The target is a zinc finger protein, or possibly one domain of it: MSGIVVVYELDRPAAAHTSPPGPSGAERLPRRVHAVPTAPGRPDAAGPRTLCGKDTFAMEPARWTPSEHAGAPWYPAEYASVVCPECDAVMEV

The starting binder is an antibody Fv: VH: QVQLQESGPGLVKPSETLSLTCTVSGFSVSRSDWHWVRQAPGKGLEWLGVIFSNGSTHYNTPFTSRLTISVDTSKNQFSLKLSSVTAADTAVYYCARNHQYALDHWGQGTLVTVSS VL: EIVLTQSPDFQSVTPKEKVTITCRASQSVFKVLHWYQQKPDQSPKLLIKHNKELQSGIPSRFSGSGSGTDFTLTINSLEAEDAATYYCQQFNGKTLTFGQGTKLEIK

Structure prediction before any mutation:
């Protein structure tokens, strides 16, 4: 089954990869939510481009999967205001 | 308005290298991913490869040992080199822009004949 | 590699009739399937992106349907200018494949 994964365009660059999120709530938040076809042979990994054409390299994979939430939107409801409209247009059909 | 135009020799001798250039106007070559596609006379479309905006490439399996795709940002061009050509490489060659996994803009195509 | 198989290879059609062309993928491509028209001696032209997104300047008689592995291009009320070869295409970020093509001719 071809999969879709959800990725986040975050509101600030990632810290060094060895740095955990800070305890003061310095966690990065999604600025934009995208849908991405899965990478070839990797059903849990994002492919190179979002459905709207953006590079996925610097995007954060969501722990949300559309297949685990049947009947819900393809994205977490808390991020509805930052959903990429081009990705949403492809997903709604 | 985005336009793509292929250029290069129309005749190449067997065993030599086919070299083509796609000139892009109305859009920066560094802002998209770019494909080469060919079509032998009377045949269907055959994908050759892609170069992503970050410089990485993927080639169709039969061509991995012979094909090189590259970009020249200073000239707003991307290029194809296909080595060790035979008559089977005679085709119309197209360059195309990737947009959202589709090829939304195509060049006019250029016929390359491989003949002694 | 994802193989796309079109049907039929060739069809002779009467103007004003409805035409359907199918494309079957060897693996699911979700909705990321595209359709092209190629007239003789011309470059291919993108008709439909992501199965259902009709491109600018393309007549509304063209439509796409399906999902996953089975897709259909429909031409409602065929016009003479629609005589062409039609291709489906997918790209998964590593390899791009076309269907073998469907040639439509006018009776």
């Amino acid at each position: 089954m071809s999969g879709i994964v959800v990725v986040y365009e975050l509101d600030r660059p990632a810290a060094a990869h060895t740095s955990p999120p800070g305890p003061s709530g310095a966690e990065r938040l999604p600025r934009r939510v995208h849908a991405v076809p899965t990478a070839p042979g990797r059903p849990d990994a994002a492919g190179p481009r979002t459905l709207c054409g953006k590079d996925t390299f610097a995007m954060e994979p969501a722990r949300w999967t559309p297949s685990e939430h049947a009947g819900a939107p393809w994205y977490p409801a808390e991020y509805a205001s930052v959903v990429c409209p081009e990705c949403d247009a492809v997903m709604e059909v | 308005q985005v336009q793509l135009q292929e250029s290069g020799p129309g005749l190449v001798k067997p065993s030599e290298t086919l070299s083509l250039t796609c000139t892009v106007s109305g859009f920066s070559v560094s802002r998209s991913d770019w494909h080469w596609v060919r079509q032998a006379p009377g045949k269907g479309l055959e994908w050759l490869g892609v170069i992503f905006s970050n410089g990485s490439t993927h080639y169709n399996t039969p061509f991995t040992s012979r094909l090189t795709i590259s970009v020249d940002t200073s000239k707003n061009q991307f290029s194809l080199k296909l080595s060790s050509v035979t008559a089977a490489d005679t085709a119309v060659y197209y360059c195309a822009r990737n947009h959202q996994y589709a090829l939304d803009h195509w060049g006019q195509g250029t016929l390359v004949t491989v003949s002694s | 590699e994802i193989v796309l198989t079109q049907s039929p290879d060739f069809q002779s059609v009467t103007p004003k009739e409805k035409v359907t062309i199918t494309c079957r993928a060897s693996q699911s491509v979700f909705k990321v399937l595209h359709w092209y028209q190629q007239k003789p001696d011309q470059s291919p032209k993108l008709l439909i992106k992501h199965n259902k997104e009709l491109q600018s300047g393309i007549p509304s008689r063209f439509s796409g349907s399906g999902s996953g592995t089975d897709f259909t291009l429909t031409i409602n009320s065929l016009e003479a200018e629609d005589a062409a070869t039609y291709y489906c295409q997918q790209f998964n970020g590593k390899t791009l494949t076309f269907g073998q093509g469907t040639k439509l001719e006018i009776k």

Numbering is sequential along each chain; binder residues are labelled heavy or light, and all others belong to the target. The heavy chain meets a target loop running from P48 to C52, with heavy D33, S53 and Y101 converging on target R49. The light chain covers the target's N-terminus, P40, and the helical V90 and M91 with the tail beyond them. All structures and effects on binding are computed rather than measured.

The first mutant, heavy Q100K, replaces a CDR-H3 glutamine that lies against target L51 and C52 and hydrogen bonds to the C52 backbone. It is likely a large setback relative to the starting design. No reliable binding pose emerges. Lysine adds a positive charge and lacks the amide, either of which may suit this backbone contact poorly.

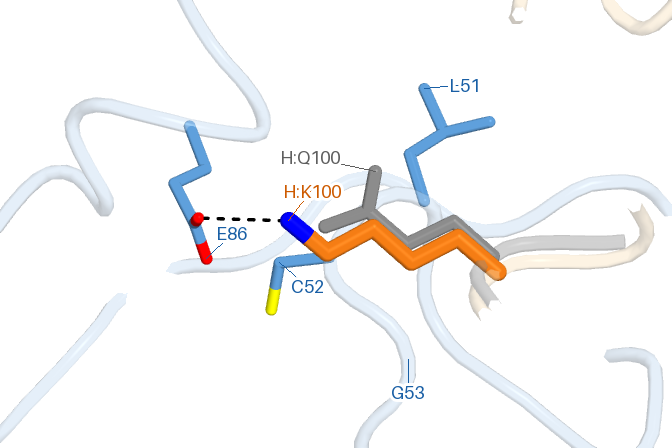
Heavy Q100K beside target L51, C52, G53 and E86, with the old side chain gray, the new one orange and target residues blue. These views use one predicted model apiece and draw its polar contacts as dashes; the text counts only contacts that most of the models share.

Light H50V changes a CDR-L2 histidine that rests on target V90. Predicted affinity decreases sharply from that of the starting design, and the mutant cannot be placed with confidence. Valine is more hydrophobic but may be too short to cover V90 as the ring does.

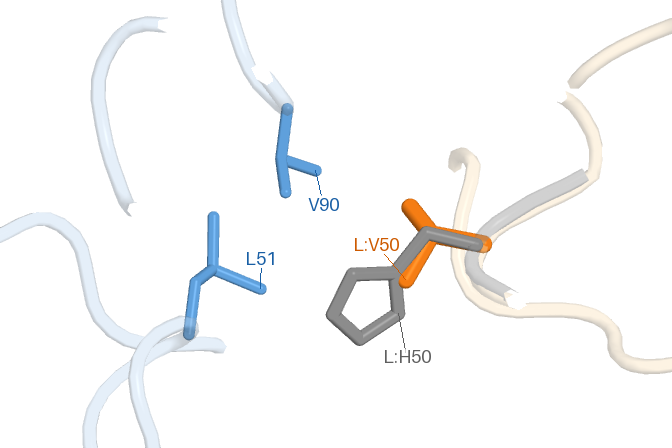
Light H50V, laid onto the earlier pose, with target L51 and V90.

Light S28T adds a methyl group to a CDR-L1 serine touching target M1. This mutant should bind less avidly than the starting design. Its pose is uncertain, and the original contact offers no clear explanation.

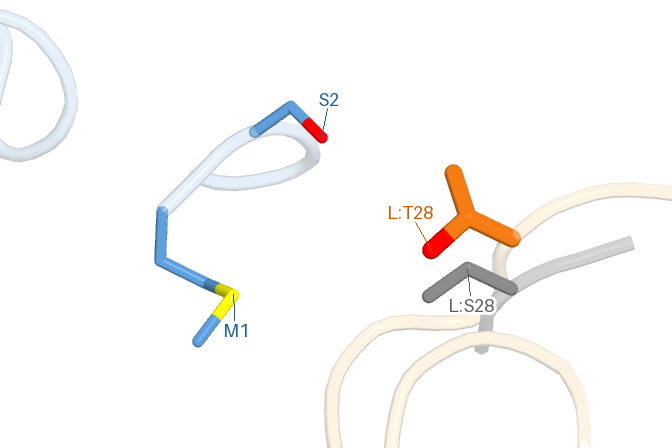
Light S28T with target M1 and S2.

Heavy Y101F + light F30M alters two aromatics. The CDR-H3 tyrosine contacts target P37 and R49 and hydrogen bonds to the R49 backbone, while the CDR-L1 phenylalanine lies against target I4 and M91. The pair is likely a major setback and yields no dependable pose. Loss of the tyrosine hydroxyl, the light-chain ring or both could be responsible.

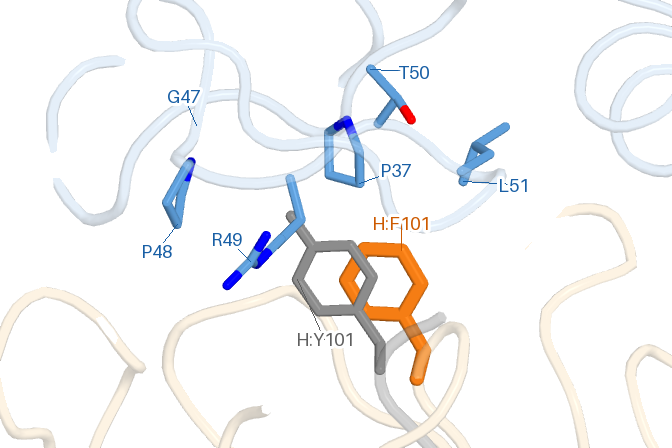
Heavy Y101F with target P37 and G47 through L51.

Light F30V changes only the phenylalanine facing target I4 and M91. Computed affinity falls far below that of the starting design. The new contacts are unresolved, but a small branched side chain probably cannot span these two hydrophobic residues. A need for the ring would also fit the methionine-containing mutant.

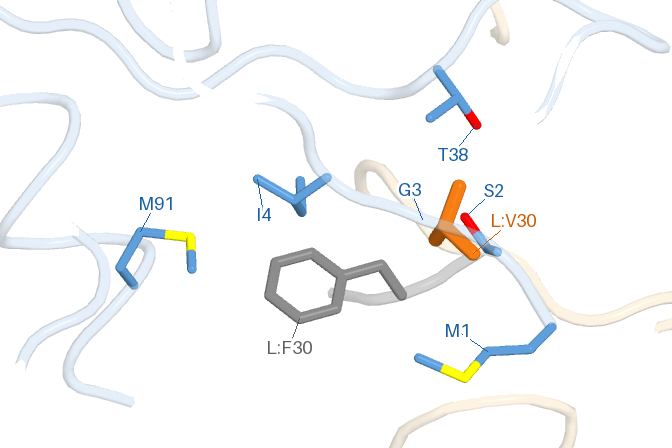
Light F30V, laid onto the earlier pose, with target M1 through I4, T38 and M91.

Light N92S shortens a CDR-L3 asparagine that sits against target P40. The mutant should bind much less avidly than the starting design. It has no well-defined pose; serine may offer too little bulk to support the contact or the loop's shape.

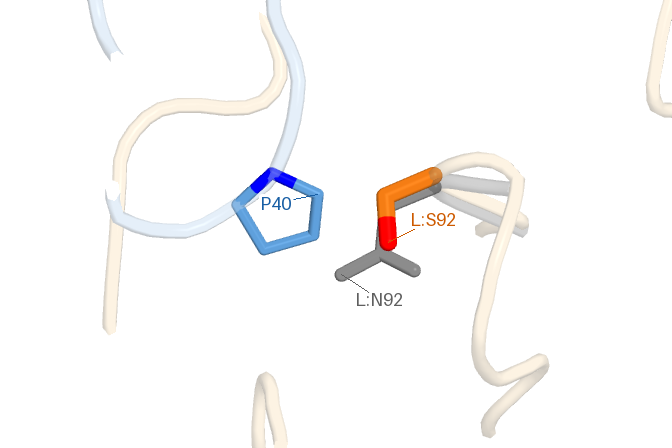
Light N92S with target P40.

Heavy Q100S + light K31S replaces the glutamine at target L51 and C52 along with a CDR-L1 lysine that touches target V93 and hydrogen bonds to the M91 and V93 backbones. The combination is likely a severe setback, and its placement is unreliable. Serine may be too short to make these hydrogen bonds, although neither substitution can be singled out.

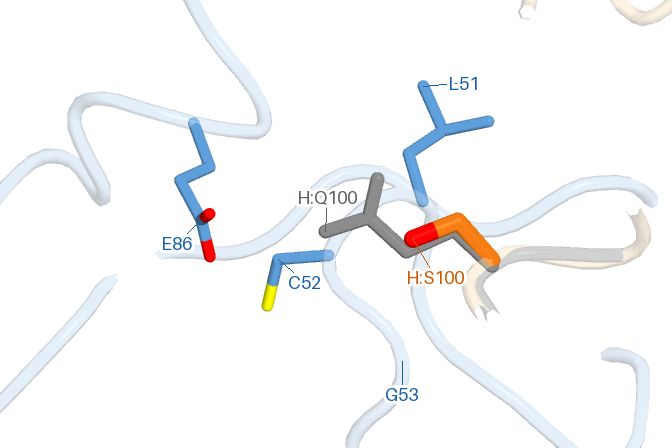
Heavy Q100S, laid onto the earlier pose, with target L51, C52, G53 and E86.

Heavy D33W puts tryptophan in place of the CDR-H1 aspartate that forms a salt bridge with target R49. Modelled affinity decreases greatly against the starting design, still the best design so far. No convincing complex results, plausibly because the arginine loses its counter-charge and faces a bulky ring.

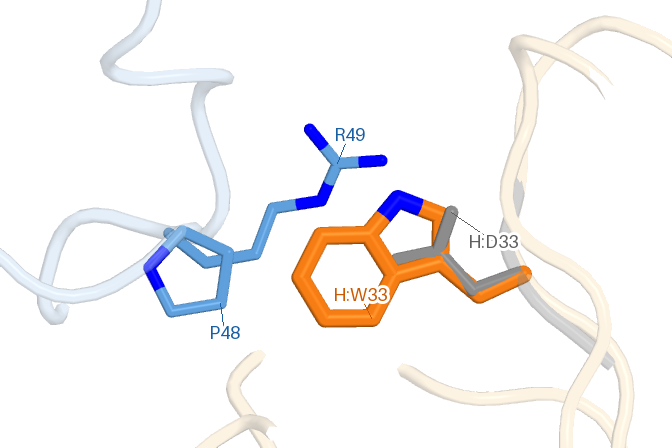
Heavy D33W, laid onto the earlier pose, with target P48 and R49.

Heavy H58W enlarges a CDR-H2 histidine that has no consistent contact with the target. This mutant should bind far more avidly than the starting design, and it becomes the best design so far. The tryptophan lies against target P37, T38, A39, P40, G47 and P48. Prolines and exposed backbone are good partners for a broad aromatic face, which probably explains the gain.

The pose also shifts. Heavy F52 gains contact with target R49, and heavy Y101 with target L51. Light K31 exchanges its hydrogen bonds to target M91 and V93 for a backbone-to-backbone bond with V90, and light K52 leaves target V93. Subsequent mutants carry heavy H58W.

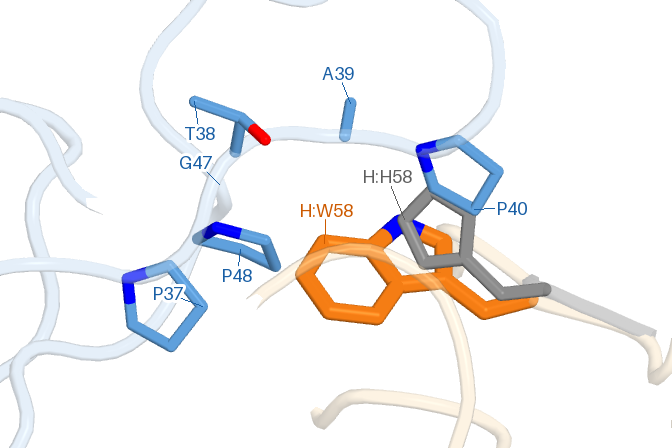
Heavy H58W, with the old binder laid onto the new pose, beside target P37 through P40, G47 and P48.

Heavy S53D introduces an acid at a CDR-H2 serine that hydrogen bonds to target R49. It is likely a large setback from the best design so far, with no trustworthy pose. Although aspartate can pair with arginine, heavy D33 already does so and target D55 is nearby, so another negative charge may be repelled.

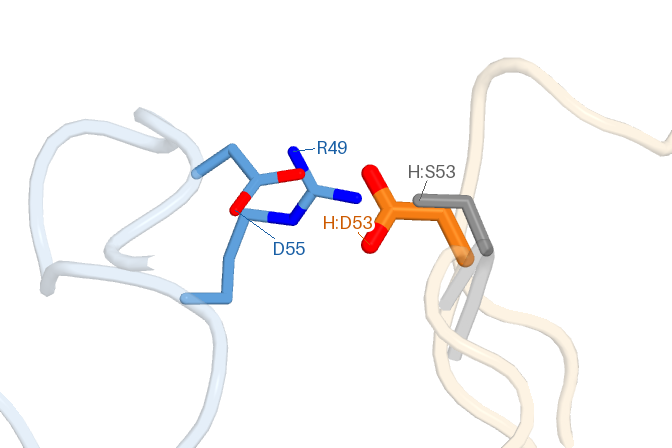
Heavy S53D, laid onto the earlier pose, with target R49 and D55.

Light K31R replaces a lysine that now contacts target V90 and E92, with a backbone hydrogen bond to the former and a salt bridge to the latter. Predicted affinity is roughly maintained, and the best design so far keeps its lysine. Arginine preserves both bonds and adds a hydrogen bond to the target A89 backbone, but no longer packs against E92. Either long, positive side chain appears to serve.

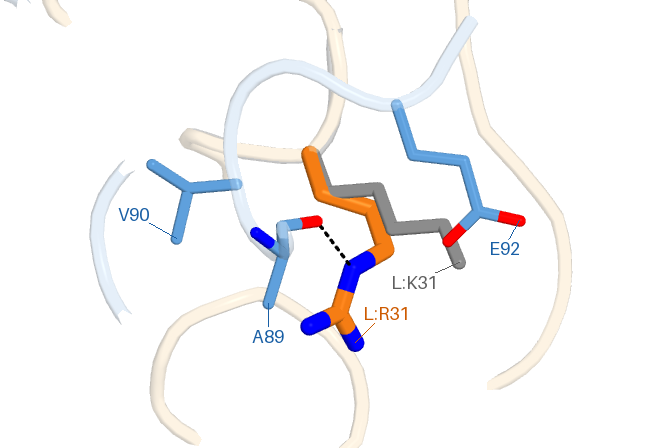
Light K31R with target A89, V90 and E92.

Heavy D33Y substitutes tyrosine for the aspartate paired with target R49. The mutant should bind far less avidly than the best design so far. Its contacts cannot be assigned, but as with tryptophan, a neutral ring probably cannot stand in for the salt bridge.

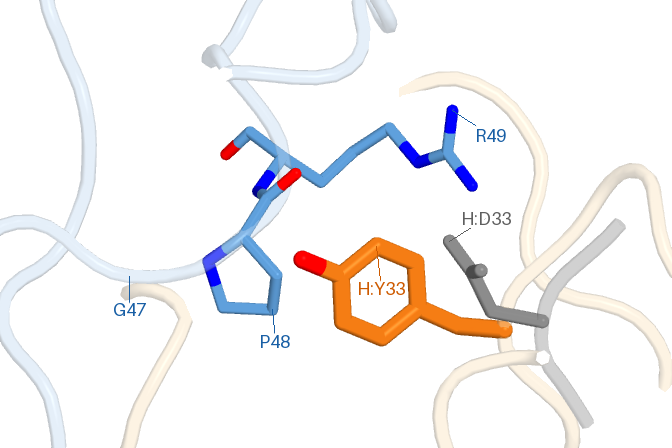
Heavy D33Y, laid onto the earlier pose, with target G47, P48 and R49.

Heavy D33H + light G93N changes the same aspartate and a CDR-L3 glycine that only grazes target G3, P37 and T38. The pair is likely a major setback from the best design so far, and its binding mode is unclear. A lost salt bridge would fit the other heavy D33 mutants, though replacing a flexible glycine could also contribute.

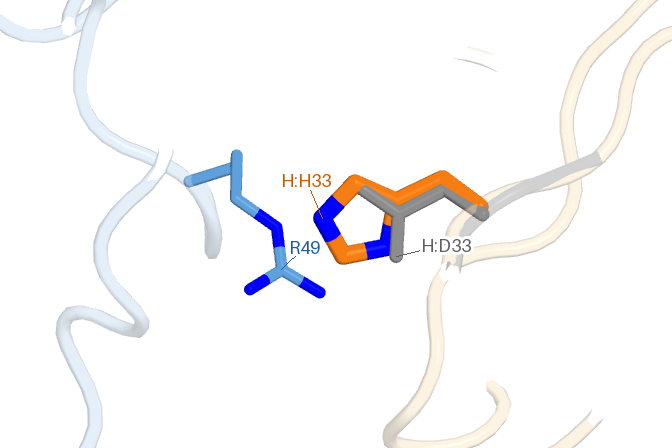
Heavy D33H, laid onto the earlier pose, with target R49.

Light N92V replaces the CDR-L3 asparagine, which in the current pose just brushes target S2, G3 and I4. Predicted affinity increases over the best design so far, and the substitution is carried forward. Valine settles against I4, while light K31 loses its packing with target E92. A nonpolar, branched side chain probably suits the isoleucine better than an amide does. Serine offers no such surface, although it was tried before the pose shifted.

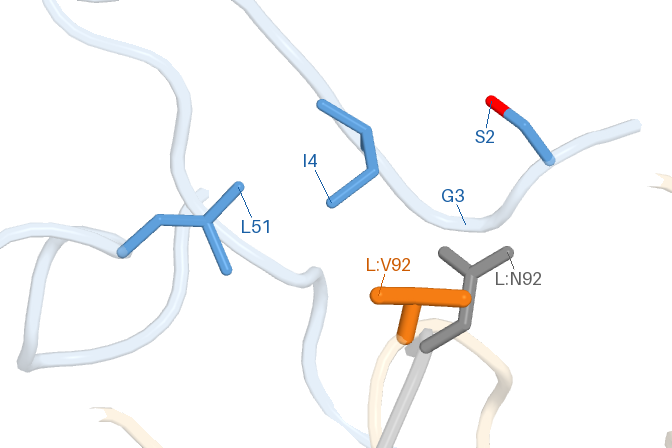
Light N92V with target S2, G3, I4 and L51.

Heavy Y101V + light Q27S changes the tyrosine that contacts target P37, R49 and L51 and bonds to the R49 backbone, plus a CDR-L1 glutamine that hydrogen bonds to the target M1 backbone. This mutant should bind much less avidly than the best design so far. No reliable pose is found. Both heavy Y101 mutants lack the hydroxyl, which suggests that it matters, but each includes a second substitution.

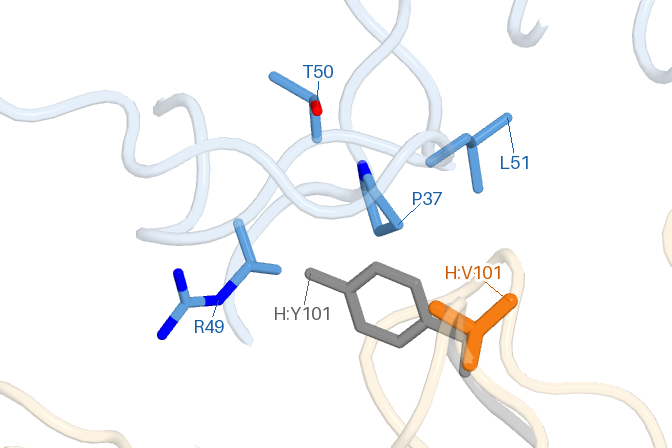
Heavy Y101V, laid onto the earlier pose, with target P37, R49, T50 and L51.

Light F91V + light K94G trims two CDR-L3 side chains, a phenylalanine in marginal contact with target P37 and a lysine resting on target P40. The pair is likely an improvement on the best design so far, and both substitutions are kept. Light V91 still only skims target P37, whereas light G94 forms a backbone-to-backbone hydrogen bond with target T38. Elsewhere, light S28 gains contact with target E68, light V92 with target G3, and light K31 hydrogen bonds to the target E92 backbone. Glycine may let the loop approach more closely, but neither substitution is tested alone.

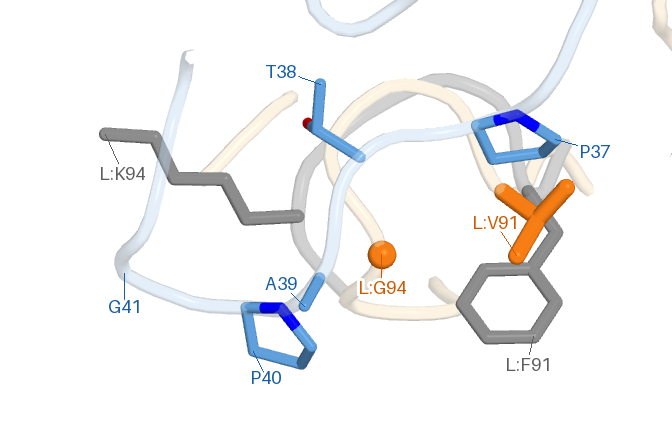
Light F91V + light K94G with target P37 through G41.

The best design overall carries heavy H58W + light F91V + light N92V + light K94G and is predicted to bind far better than the start: VH: QVQLQESGPGLVKPSETLSLTCTVSGFSVSRSDWHWVRQAPGKGLEWLGVIFSNGSTWYNTPFTSRLTISVDTSKNQFSLKLSSVTAADTAVYYCARNHQYALDHWGQGTLVTVSS VL: EIVLTQSPDFQSVTPKEKVTITCRASQSVFKVLHWYQQKPDQSPKLLIKHNKELQSGIPSRFSGSGSGTDFTLTINSLEAEDAATYYCQQVVGGTLTFGQGTKLEIK

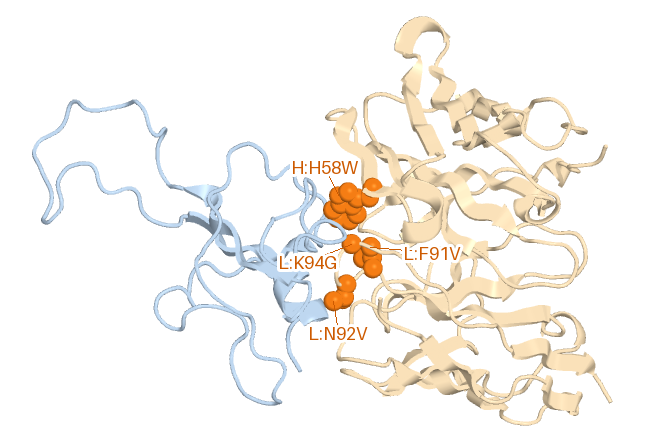
The whole final complex, with the target pale blue, the binder pale orange and side chains that differ from the start as orange spheres.

The predictions favor a binder that surrounds target R49 with an aspartate at heavy 33, a small neutral hydrogen-bonding residue at heavy 53 and, less certainly, a tyrosine at heavy 101. The largest predicted gain comes from tryptophan at heavy 58, covering the surface around target P37, P40 and P48. Glutamine is favored at heavy 100, where it reaches the target C52 backbone.

On the light chain, they favor phenylalanine at light 30 against target I4 and M91, histidine at light 50 against target V90, and valine at light 92 against target I4. Either lysine or arginine suits light 31, near target E92. Valine at light 91 and glycine at light 94 are favored as a pair, in a loop where light G93 and G94 bond through their backbones to target G3 and T38.

The predictions argue against replacing heavy D33 with a ring, adding an acid at heavy 53, placing lysine at heavy 100, shrinking light F30 or light H50 to valine, or putting serine at light 92. Threonine at light 28 carries a smaller predicted cost.